Changing a nanobody against a Treponema parvum Hpt domain

The target is an Hpt domain-containing protein from Treponema parvum, possibly just one domain of it: MDLQILDVKQAMDMVDNDESLFTILLEGFLTDTQFDKDRLAELIKQKKFEEAASSVHRVKGAARQLCAQQLAAKGQELEDLLRRKSDEDAALKAKEFFDLYDKTRKIMSDELRRLK

The starting nanobody, numbered sequentially like the target and not by an antibody scheme, is: EVQLQASGGGLVQPGGSLRLSCAASGINLSDYILSWYRQAPGKQREVVATILPEGRLLYQDSVEGRFTISRDMAKNTVYLQMNSLKPEDTAVYFCNALRMGPLPGFYWGQGTQVTVSS

The predicted pose of the binder on its target:
Amino acid sequence: MDLQILDVKQAMDMVDNDESLFTILLEGFLTDTQFDKDRLAELIKQKKFEEAASSVHRVKGAARQLCAQQLAAKGQELEDLLRRKSDEDAALKAKEFFDLYDKTRKIMSDELRRLK
Amino acid sequence: EVQLQASGGGLVQPGGSLRLSCAASGINLSDYILSWYRQAPGKQREVVATILPEGRLLYQDSVEGRFTISRDMAKNTVYLQMNSLKPEDTAVYFCNALRMGPLPGFYWGQGTQVTVSS
Repeated sequence: MDLQILDVKQAMDMVDNDESLFTILLEGFLTDTQFDKDRLAELIKQKKFEEAASSVHRVKGAARQLCAQQLAAKGQELEDLLRRKSDEDAALKAKEFFDLYDKTRKIMSDELRRLK
Repeated sequence: EVQLQASGGGLVQPGGSLRLSCAASGINLSDYILSWYRQAPGKQREVVATILPEGRLLYQDSVEGRFTISRDMAKNTVYLQMNSLKPEDTAVYFCNALRMGPLPGFYWGQGTQVTVSS
């Protein structure tokens, strides 16, 4: 199965094609200021794995709500690694997650602009 | 089964306040995206306020600062506090619960009329 960065068709299907709800959920994701890539990288460097995992978990949940399939999958991988308290490749996996997060936000921003 | 019952509507003058209630049964509120919608005469239904499972609040721009969504887990009830009401807020208000994932659910309550008129 080829995961999409943002599966707009699936997300609309899940909200019964309600554009107003989809719009408010997109706005919610884009205005969420609680996720900070620099803070997550620092938490991993300090081996604060449970706090790091909780931050990733929150983003993963939001990504699932919007059918951002790749971000949700990468978030699950990173969360599992952090909860096992393994620092092997944690910095690399976090970097991949950050890059995908940025791409996901850009696509969501483009979609929000199209709906307005 | 899942039931949502909205109440608390009425007639109010501009600048007034109302509190809507949505009593839920058959669900755990913390598992759902909970929203208030409104539908004005001749208009499409639109979301005005949403509370996410984790508690984050989201509002339509036109009501932000005037409306407050909240939930009471003990009473299994969702609320919409509406302040500084305007004639443009006149509509039937509905509550909605959405659960995403392997067992999705999308449930509507009965509407309650809000009329803002001098």

Every structure and binding effect described here is a computed prediction, and none is measured.

In the binder, Pro53 of CDR2 grazes the target's Gln65, while Phe106 of CDR3 rests against the target's Val15 and Asp16. Is the P53V+F106A variant predicted to bind more strongly than the starting design? No, the two are about equivalent, and the start remains the working design. Val53 still grazes Gln65, and Ala106 holds no lasting contact. Binder Leu98 now meets Val15, perhaps making up for the missing ring, and binder Asp61 lies near the target's like-charged Glu27.

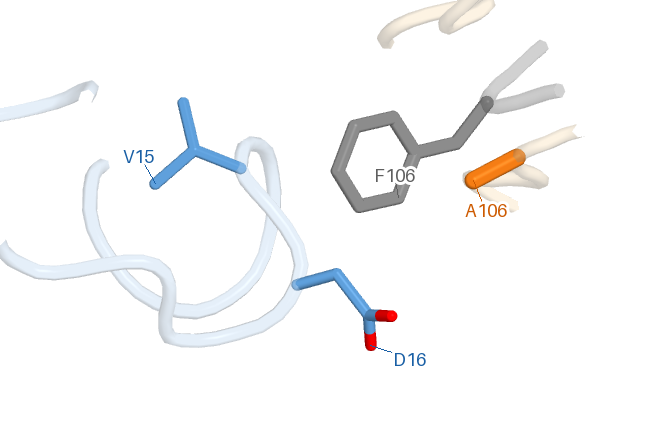
F106A beside target Val15 and Asp16, with the old side chain gray, the new one orange and target residues blue. Throughout, dashed lines are the polar contacts of just the one model drawn; the text goes by what most predictions agree on, which may be fewer bonds.

The binder's Thr50, in CDR2, brushes Leu21 and Ile24 on a target helix. Is the T50Y variant expected to be a stronger binder? No, it is far weaker, and the change is dropped. The variant cannot be placed reliably on the target. A plausible reason is that tyrosine's ring needs more room than the small threonine occupies.

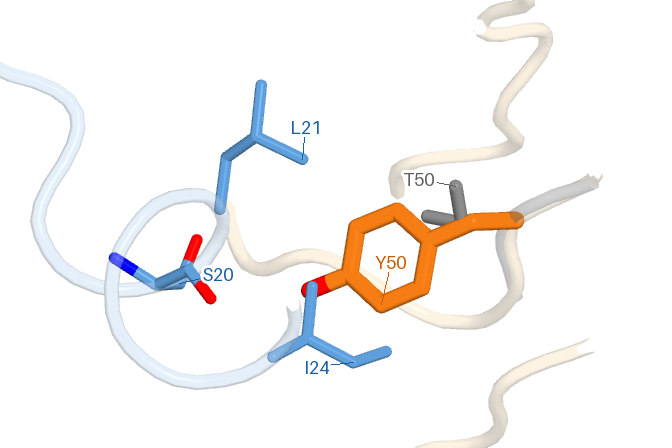
T50Y laid onto the earlier design's pose, with target Ser20, Leu21 and Ile24.

Also in CDR2, Leu52 lightly contacts the target's Leu25 and Gln65, and Glu54 just reaches Gln65. Does the L52G+E54V variant outperform the working design in modelled binding? No, it underperforms badly and is set aside. No dependable binding arrangement emerges. Glycine may leave a gap or loosen the loop, and valine gives up a polar group near Gln65, but the trial cannot separate these effects.

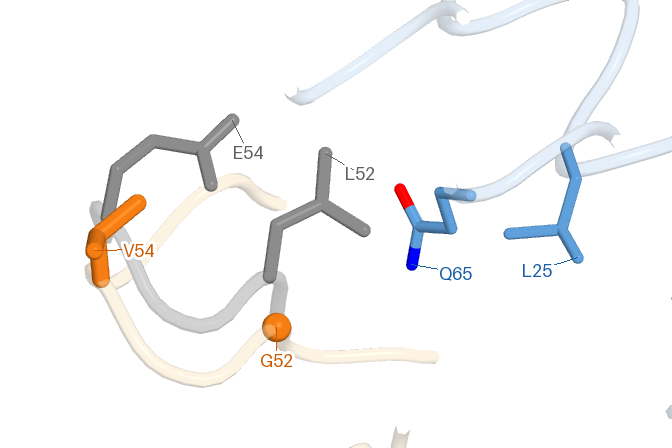
L52G+E54V with target Leu25 and Gln65.

Met100, in the binder's CDR3, lies against the target's Met14 and Gln65. Does M100Q compromise predicted recognition of the target? No, recognition improves, and M100Q enters the working design. Gln100 keeps the contact with Met14 and forms a hydrogen bond to the backbone of Gln65, while binder Leu98 settles against Val15. Glutamine has roughly methionine's reach but ends in an amide, which probably suits a spot offering both a nonpolar side chain and an available backbone group.

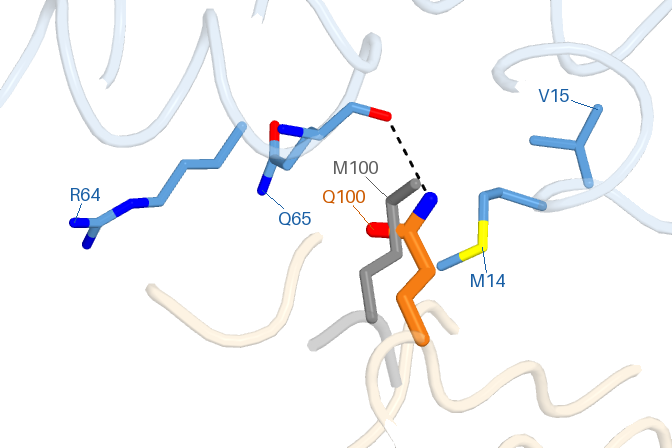
M100Q with target Met14, Val15, Arg64 and Gln65.

The binder's Arg56, in CDR2, lies along the target's Gly28 and Asp32, with a hydrogen bond to the backbone of the former and a salt bridge to the latter. Binder Phe106 contacts Asp16. In what direction, if any, would R56Y+F106R move computed binding? It stays about level, so neither change is kept.

Tyr56 gives up those interactions and leans on the target's Arg58, while Arg106 forms salt bridges with the target's Asp16 and Asp18. Elsewhere, binder Ile33 meets Leu21, Gln100 meets Val15, and Gly101 makes a backbone-to-backbone hydrogen bond with Met14. Gains at one site may offset losses at the other.

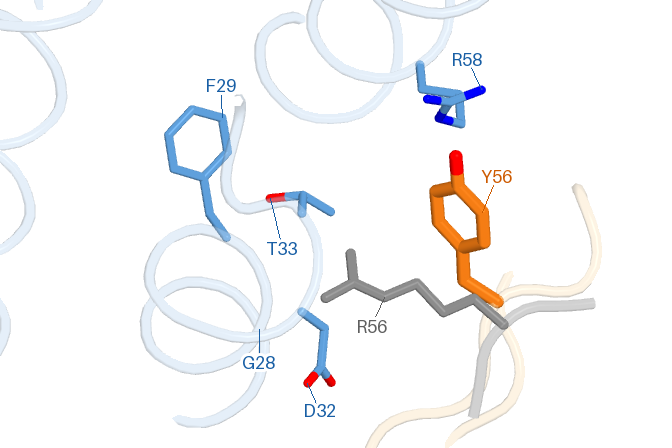
R56Y with target Gly28, Phe29, Asp32, Thr33 and Arg58.

The ring of binder Phe106 sits against Asp16, in a target loop. Is the F106S variant a stronger predicted binder than the working design? No, it is essentially equivalent, and phenylalanine stays for now. Ser106 only skims Asp16. Losing so much side chain at so little cost suggests that the ring contributes little beside this acidic residue.

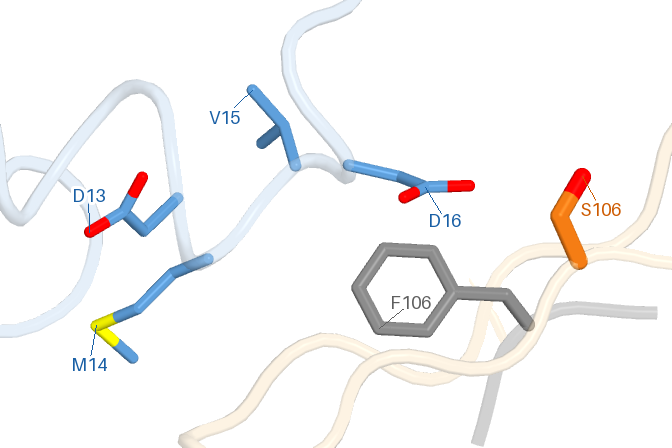
F106S with target Asp13, Met14, Val15 and Asp16.

Binder Gln100 touches the target's Met14 and hydrogen-bonds to the backbone of Gln65. Is the Q100L variant a stronger binder in the model? No, it is much weaker, and glutamine is retained. Leu100 still touches Met14, but its side chain cannot make the hydrogen bond. With glutamine ahead of both methionine and leucine, the polar tip seems to matter, and leucine's shorter, branched shape may be a further handicap.

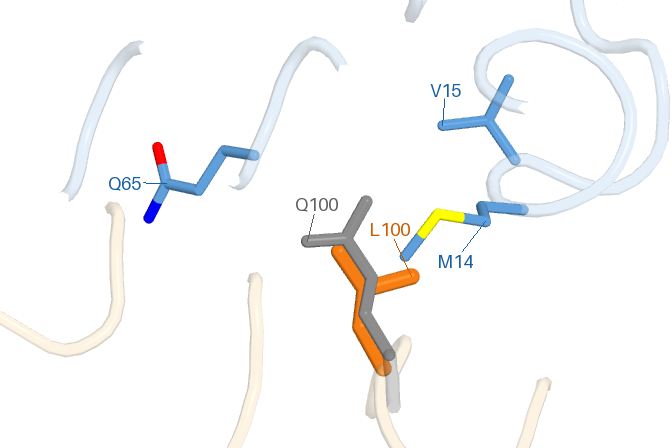
Q100L with target Met14, Val15 and Gln65.

The binder's Leu58, in CDR2, nestles against Ile24 and Gly28 on a target helix. Is the L58N variant predicted to outperform the working design? No, it falls far behind and is discarded. Its position on the target becomes uncertain. Asparagine is close to leucine in size, so the likely problem is a polar amide on a surface that favors hydrocarbon.

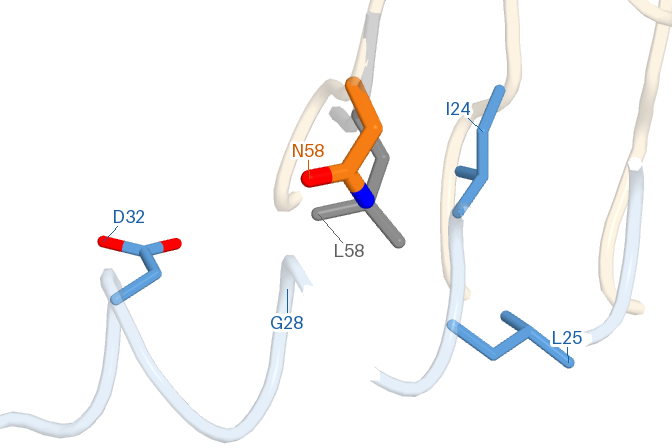
L58N with target Ile24, Leu25, Gly28 and Asp32.

Serine offers a much smaller side chain where binder Leu58 covers the target's Ile24 and Gly28. Does L58S compromise modelled recognition? Yes, severely, so leucine stays. The prediction finds no convincing complex. Glycine has no side chain and leaves a shallow hollow on a helix, which leucine presumably fills and serine is too short to reach.

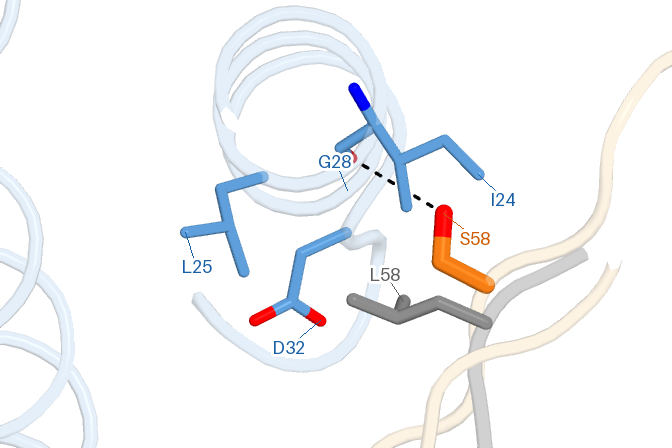
L58S with target Ile24, Leu25, Gly28 and Asp32.

The target's acidic Glu27 and Asp32 flank the patch where binder Leu58 meets Ile24 and Gly28. Which way, if at all, would L58R move expected binding? Sharply downward, and the change is not adopted. With no trustworthy placement, there is no evidence of a new salt bridge. Nearby acids apparently do not compensate for putting a long, charged side chain into a nonpolar contact.

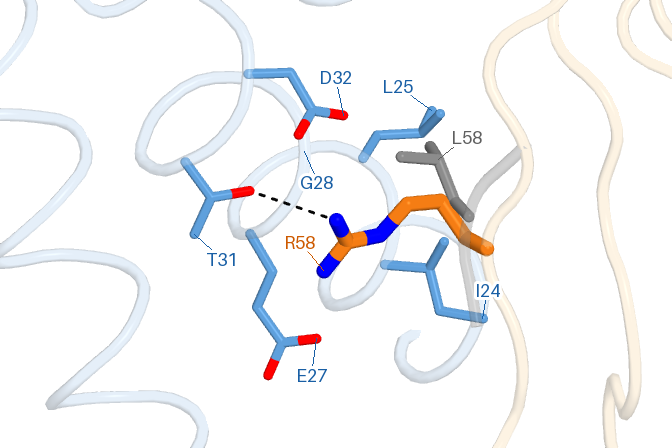
L58R with target Ile24, Leu25, Glu27, Gly28, Thr31 and Asp32.

Binder Leu52 makes only glancing contact with the target's Leu25 and Gln65. Is the L52Y variant computed to bind more strongly than the working design? No, it is far weaker, and Leu52 remains. The variant has no well-defined place on the target. Tyrosine may crowd the interface. Given the earlier loss with L52G+E54V, leucine could be about the size this site accommodates, although that pair does not isolate position 52.

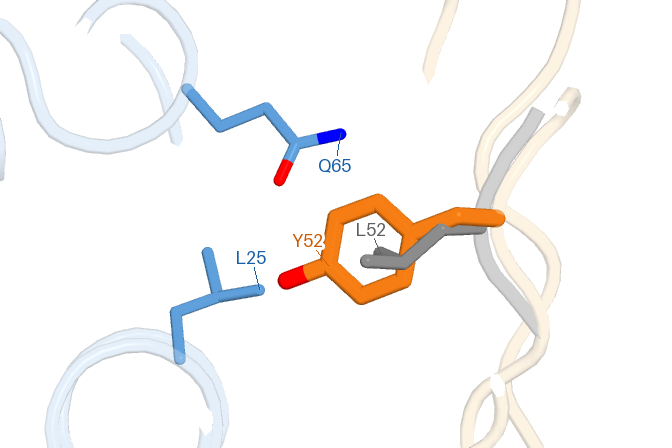
L52Y laid onto the earlier design's pose, with target Leu25 and Gln65.

The binder's Tyr59, in CDR2, lies at the fringe of the target's Ile24. Is the Y59W variant expected to be a stronger binder? No, it binds about as well, and the working design is unchanged. Trp59 touches Ile24 just as lightly, and binder Gln100 gains contact with Gln65. The larger ring probably adds little because most of it lies outside the interface.

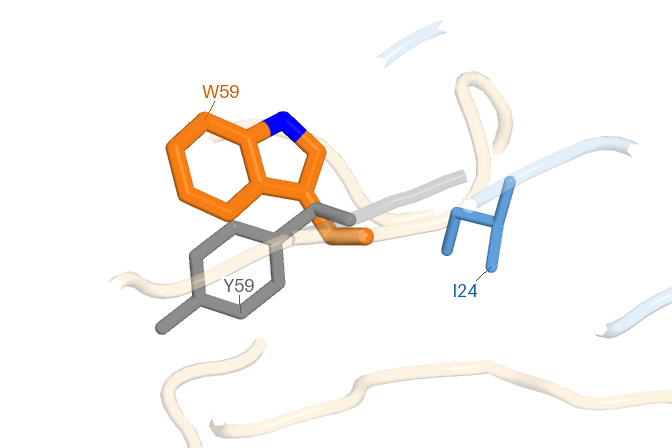
Y59W with target Ile24.

Phenylalanine is nonpolar, like the binder Leu58 that fits against the target's Ile24 and Gly28. Does the L58F variant outperform the working design in predicted binding? No, it underperforms by a wide margin and is left behind. The model cannot settle on a complex. Being hydrophobic is evidently not enough here, and a broad, rigid ring may fit the helix less well than leucine's compact branch.

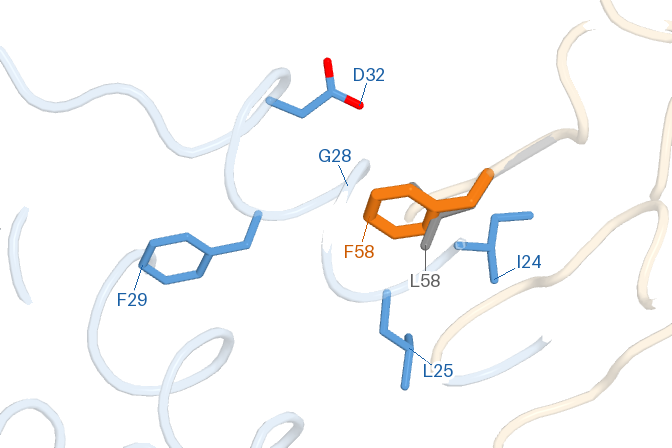
L58F laid onto the earlier design's pose, with target Ile24, Leu25, Gly28, Phe29 and Asp32.

Gly101, in the binder's CDR3, scarcely reaches the target's Met14. Does G101F compromise computed recognition? No, recognition improves, and G101F joins M100Q in the working design. Phe101 lies against the target's Met14 and Arg64, and binder Phe106 now contacts Met14 too. The ring likely fills space that glycine leaves empty, and aromatic faces pair well with both methionine and arginine side chains.

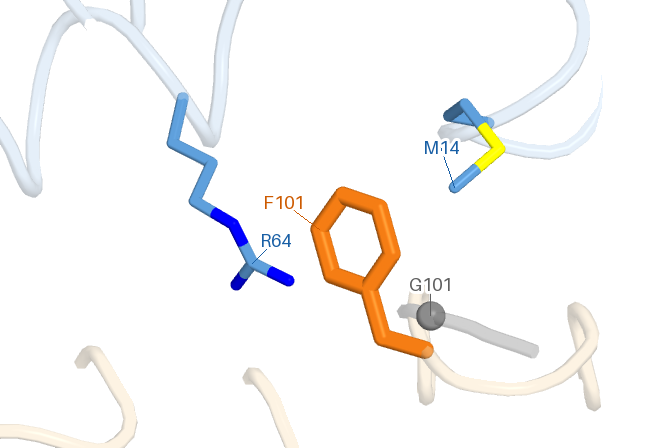
G101F with target Met14 and Arg64.

Further along CDR3, Pro104 rests on the target's Met14, and Phe106 spans Met14, Val15 and Asp16. In what direction, if any, would P104R+F106S move predicted binding? Upward, and both changes are carried forward.

Arg104 has no persistent target contact, but Ser106 sits against Asp16 and hydrogen-bonds to it. Binder Gln100 adds a hydrogen bond to the Met14 backbone, and Leu103 comes to rest on Met14. Removing the proline may let the loop reseat itself. F106S alone was neutral, but that was before G101F, so neither change can take sole credit.

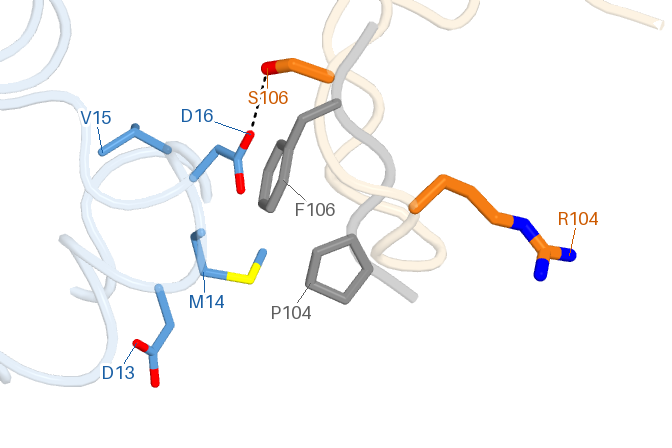
P104R+F106S with target Asp13, Met14, Val15 and Asp16.

Binder Leu58 now contacts the target's Ile24 and Leu25. Is the L58Y variant a stronger binder than the working design in the model? No, it is far weaker, and leucine is kept. Tyr58 touches Ile24 and Gly28 but no longer Leu25. The binder loses the hydrogen bonds from Glu54 to Gln65 and from Gln100 to the Met14 backbone, along with Leu103's contact with Met14.

Binder Arg104 gains a hydrogen bond to the Asp13 backbone, contact with Met14 and a salt bridge to Asp16, yet these do not make up the difference. As with phenylalanine, the ring probably fits poorly, and here it may shift the binder enough to disturb distant contacts.

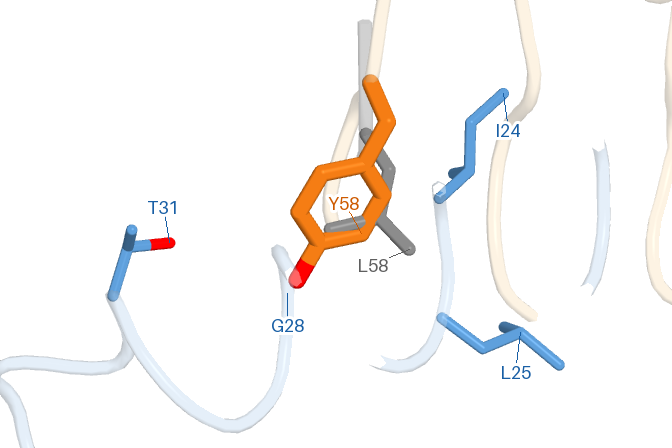
L58Y with target Ile24, Leu25, Gly28 and Thr31.

The best design overall carries M100Q+G101F+P104R+F106S, all in CDR3. It is predicted to bind far better than the start, with a confidently modelled interface: EVQLQASGGGLVQPGGSLRLSCAASGINLSDYILSWYRQAPGKQREVVATILPEGRLLYQDSVEGRFTISRDMAKNTVYLQMNSLKPEDTAVYFCNALRQFPLRGSYWGQGTQVTVSS

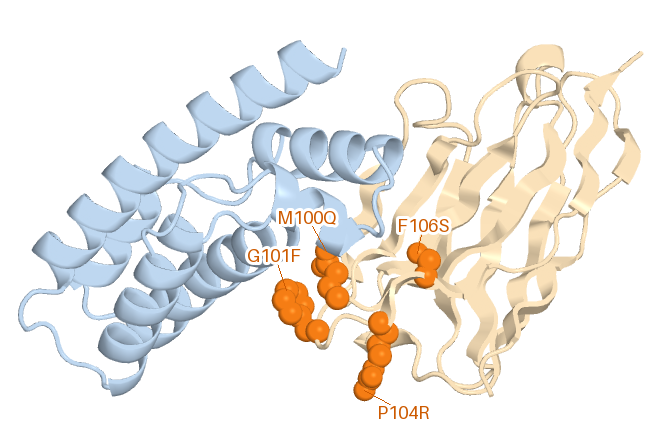
The whole final complex, with the target pale blue, the binder pale orange and side chains that differ from the start as orange spheres.

What does this target want from a binder? The predictions favor a compact, nonpolar fit against its Ile24 and Leu25, supplied by binder Leu58 with framework Val47 alongside. Polar, charged and aromatic replacements at position 58 all fare far worse, as does tyrosine at the lightly touching positions 50 and 52.

Around the target's Met14, the predictions favor an amide at binder position 100 to reach the Met14 and Gln65 backbones, and an aromatic ring at 101 to cover Met14 and Arg64. Leucine is best avoided at 100, though Leu98 and Leu103 supply nonpolar contact with Val15 and Met14. Serine at 106, beside Asp16, is favored in company with Arg104.

Polar partners complete the modelled interface: binder Tyr37 with the target's Asp18, the Val47 backbone with Ser20, Glu54 with Gln65, and Arg56 with Gly28 and Asp32, though none is tested alone. New salt bridges do not guarantee a predicted gain, and the clearest preferences are for side chains that match the local shape and reach the target's backbone.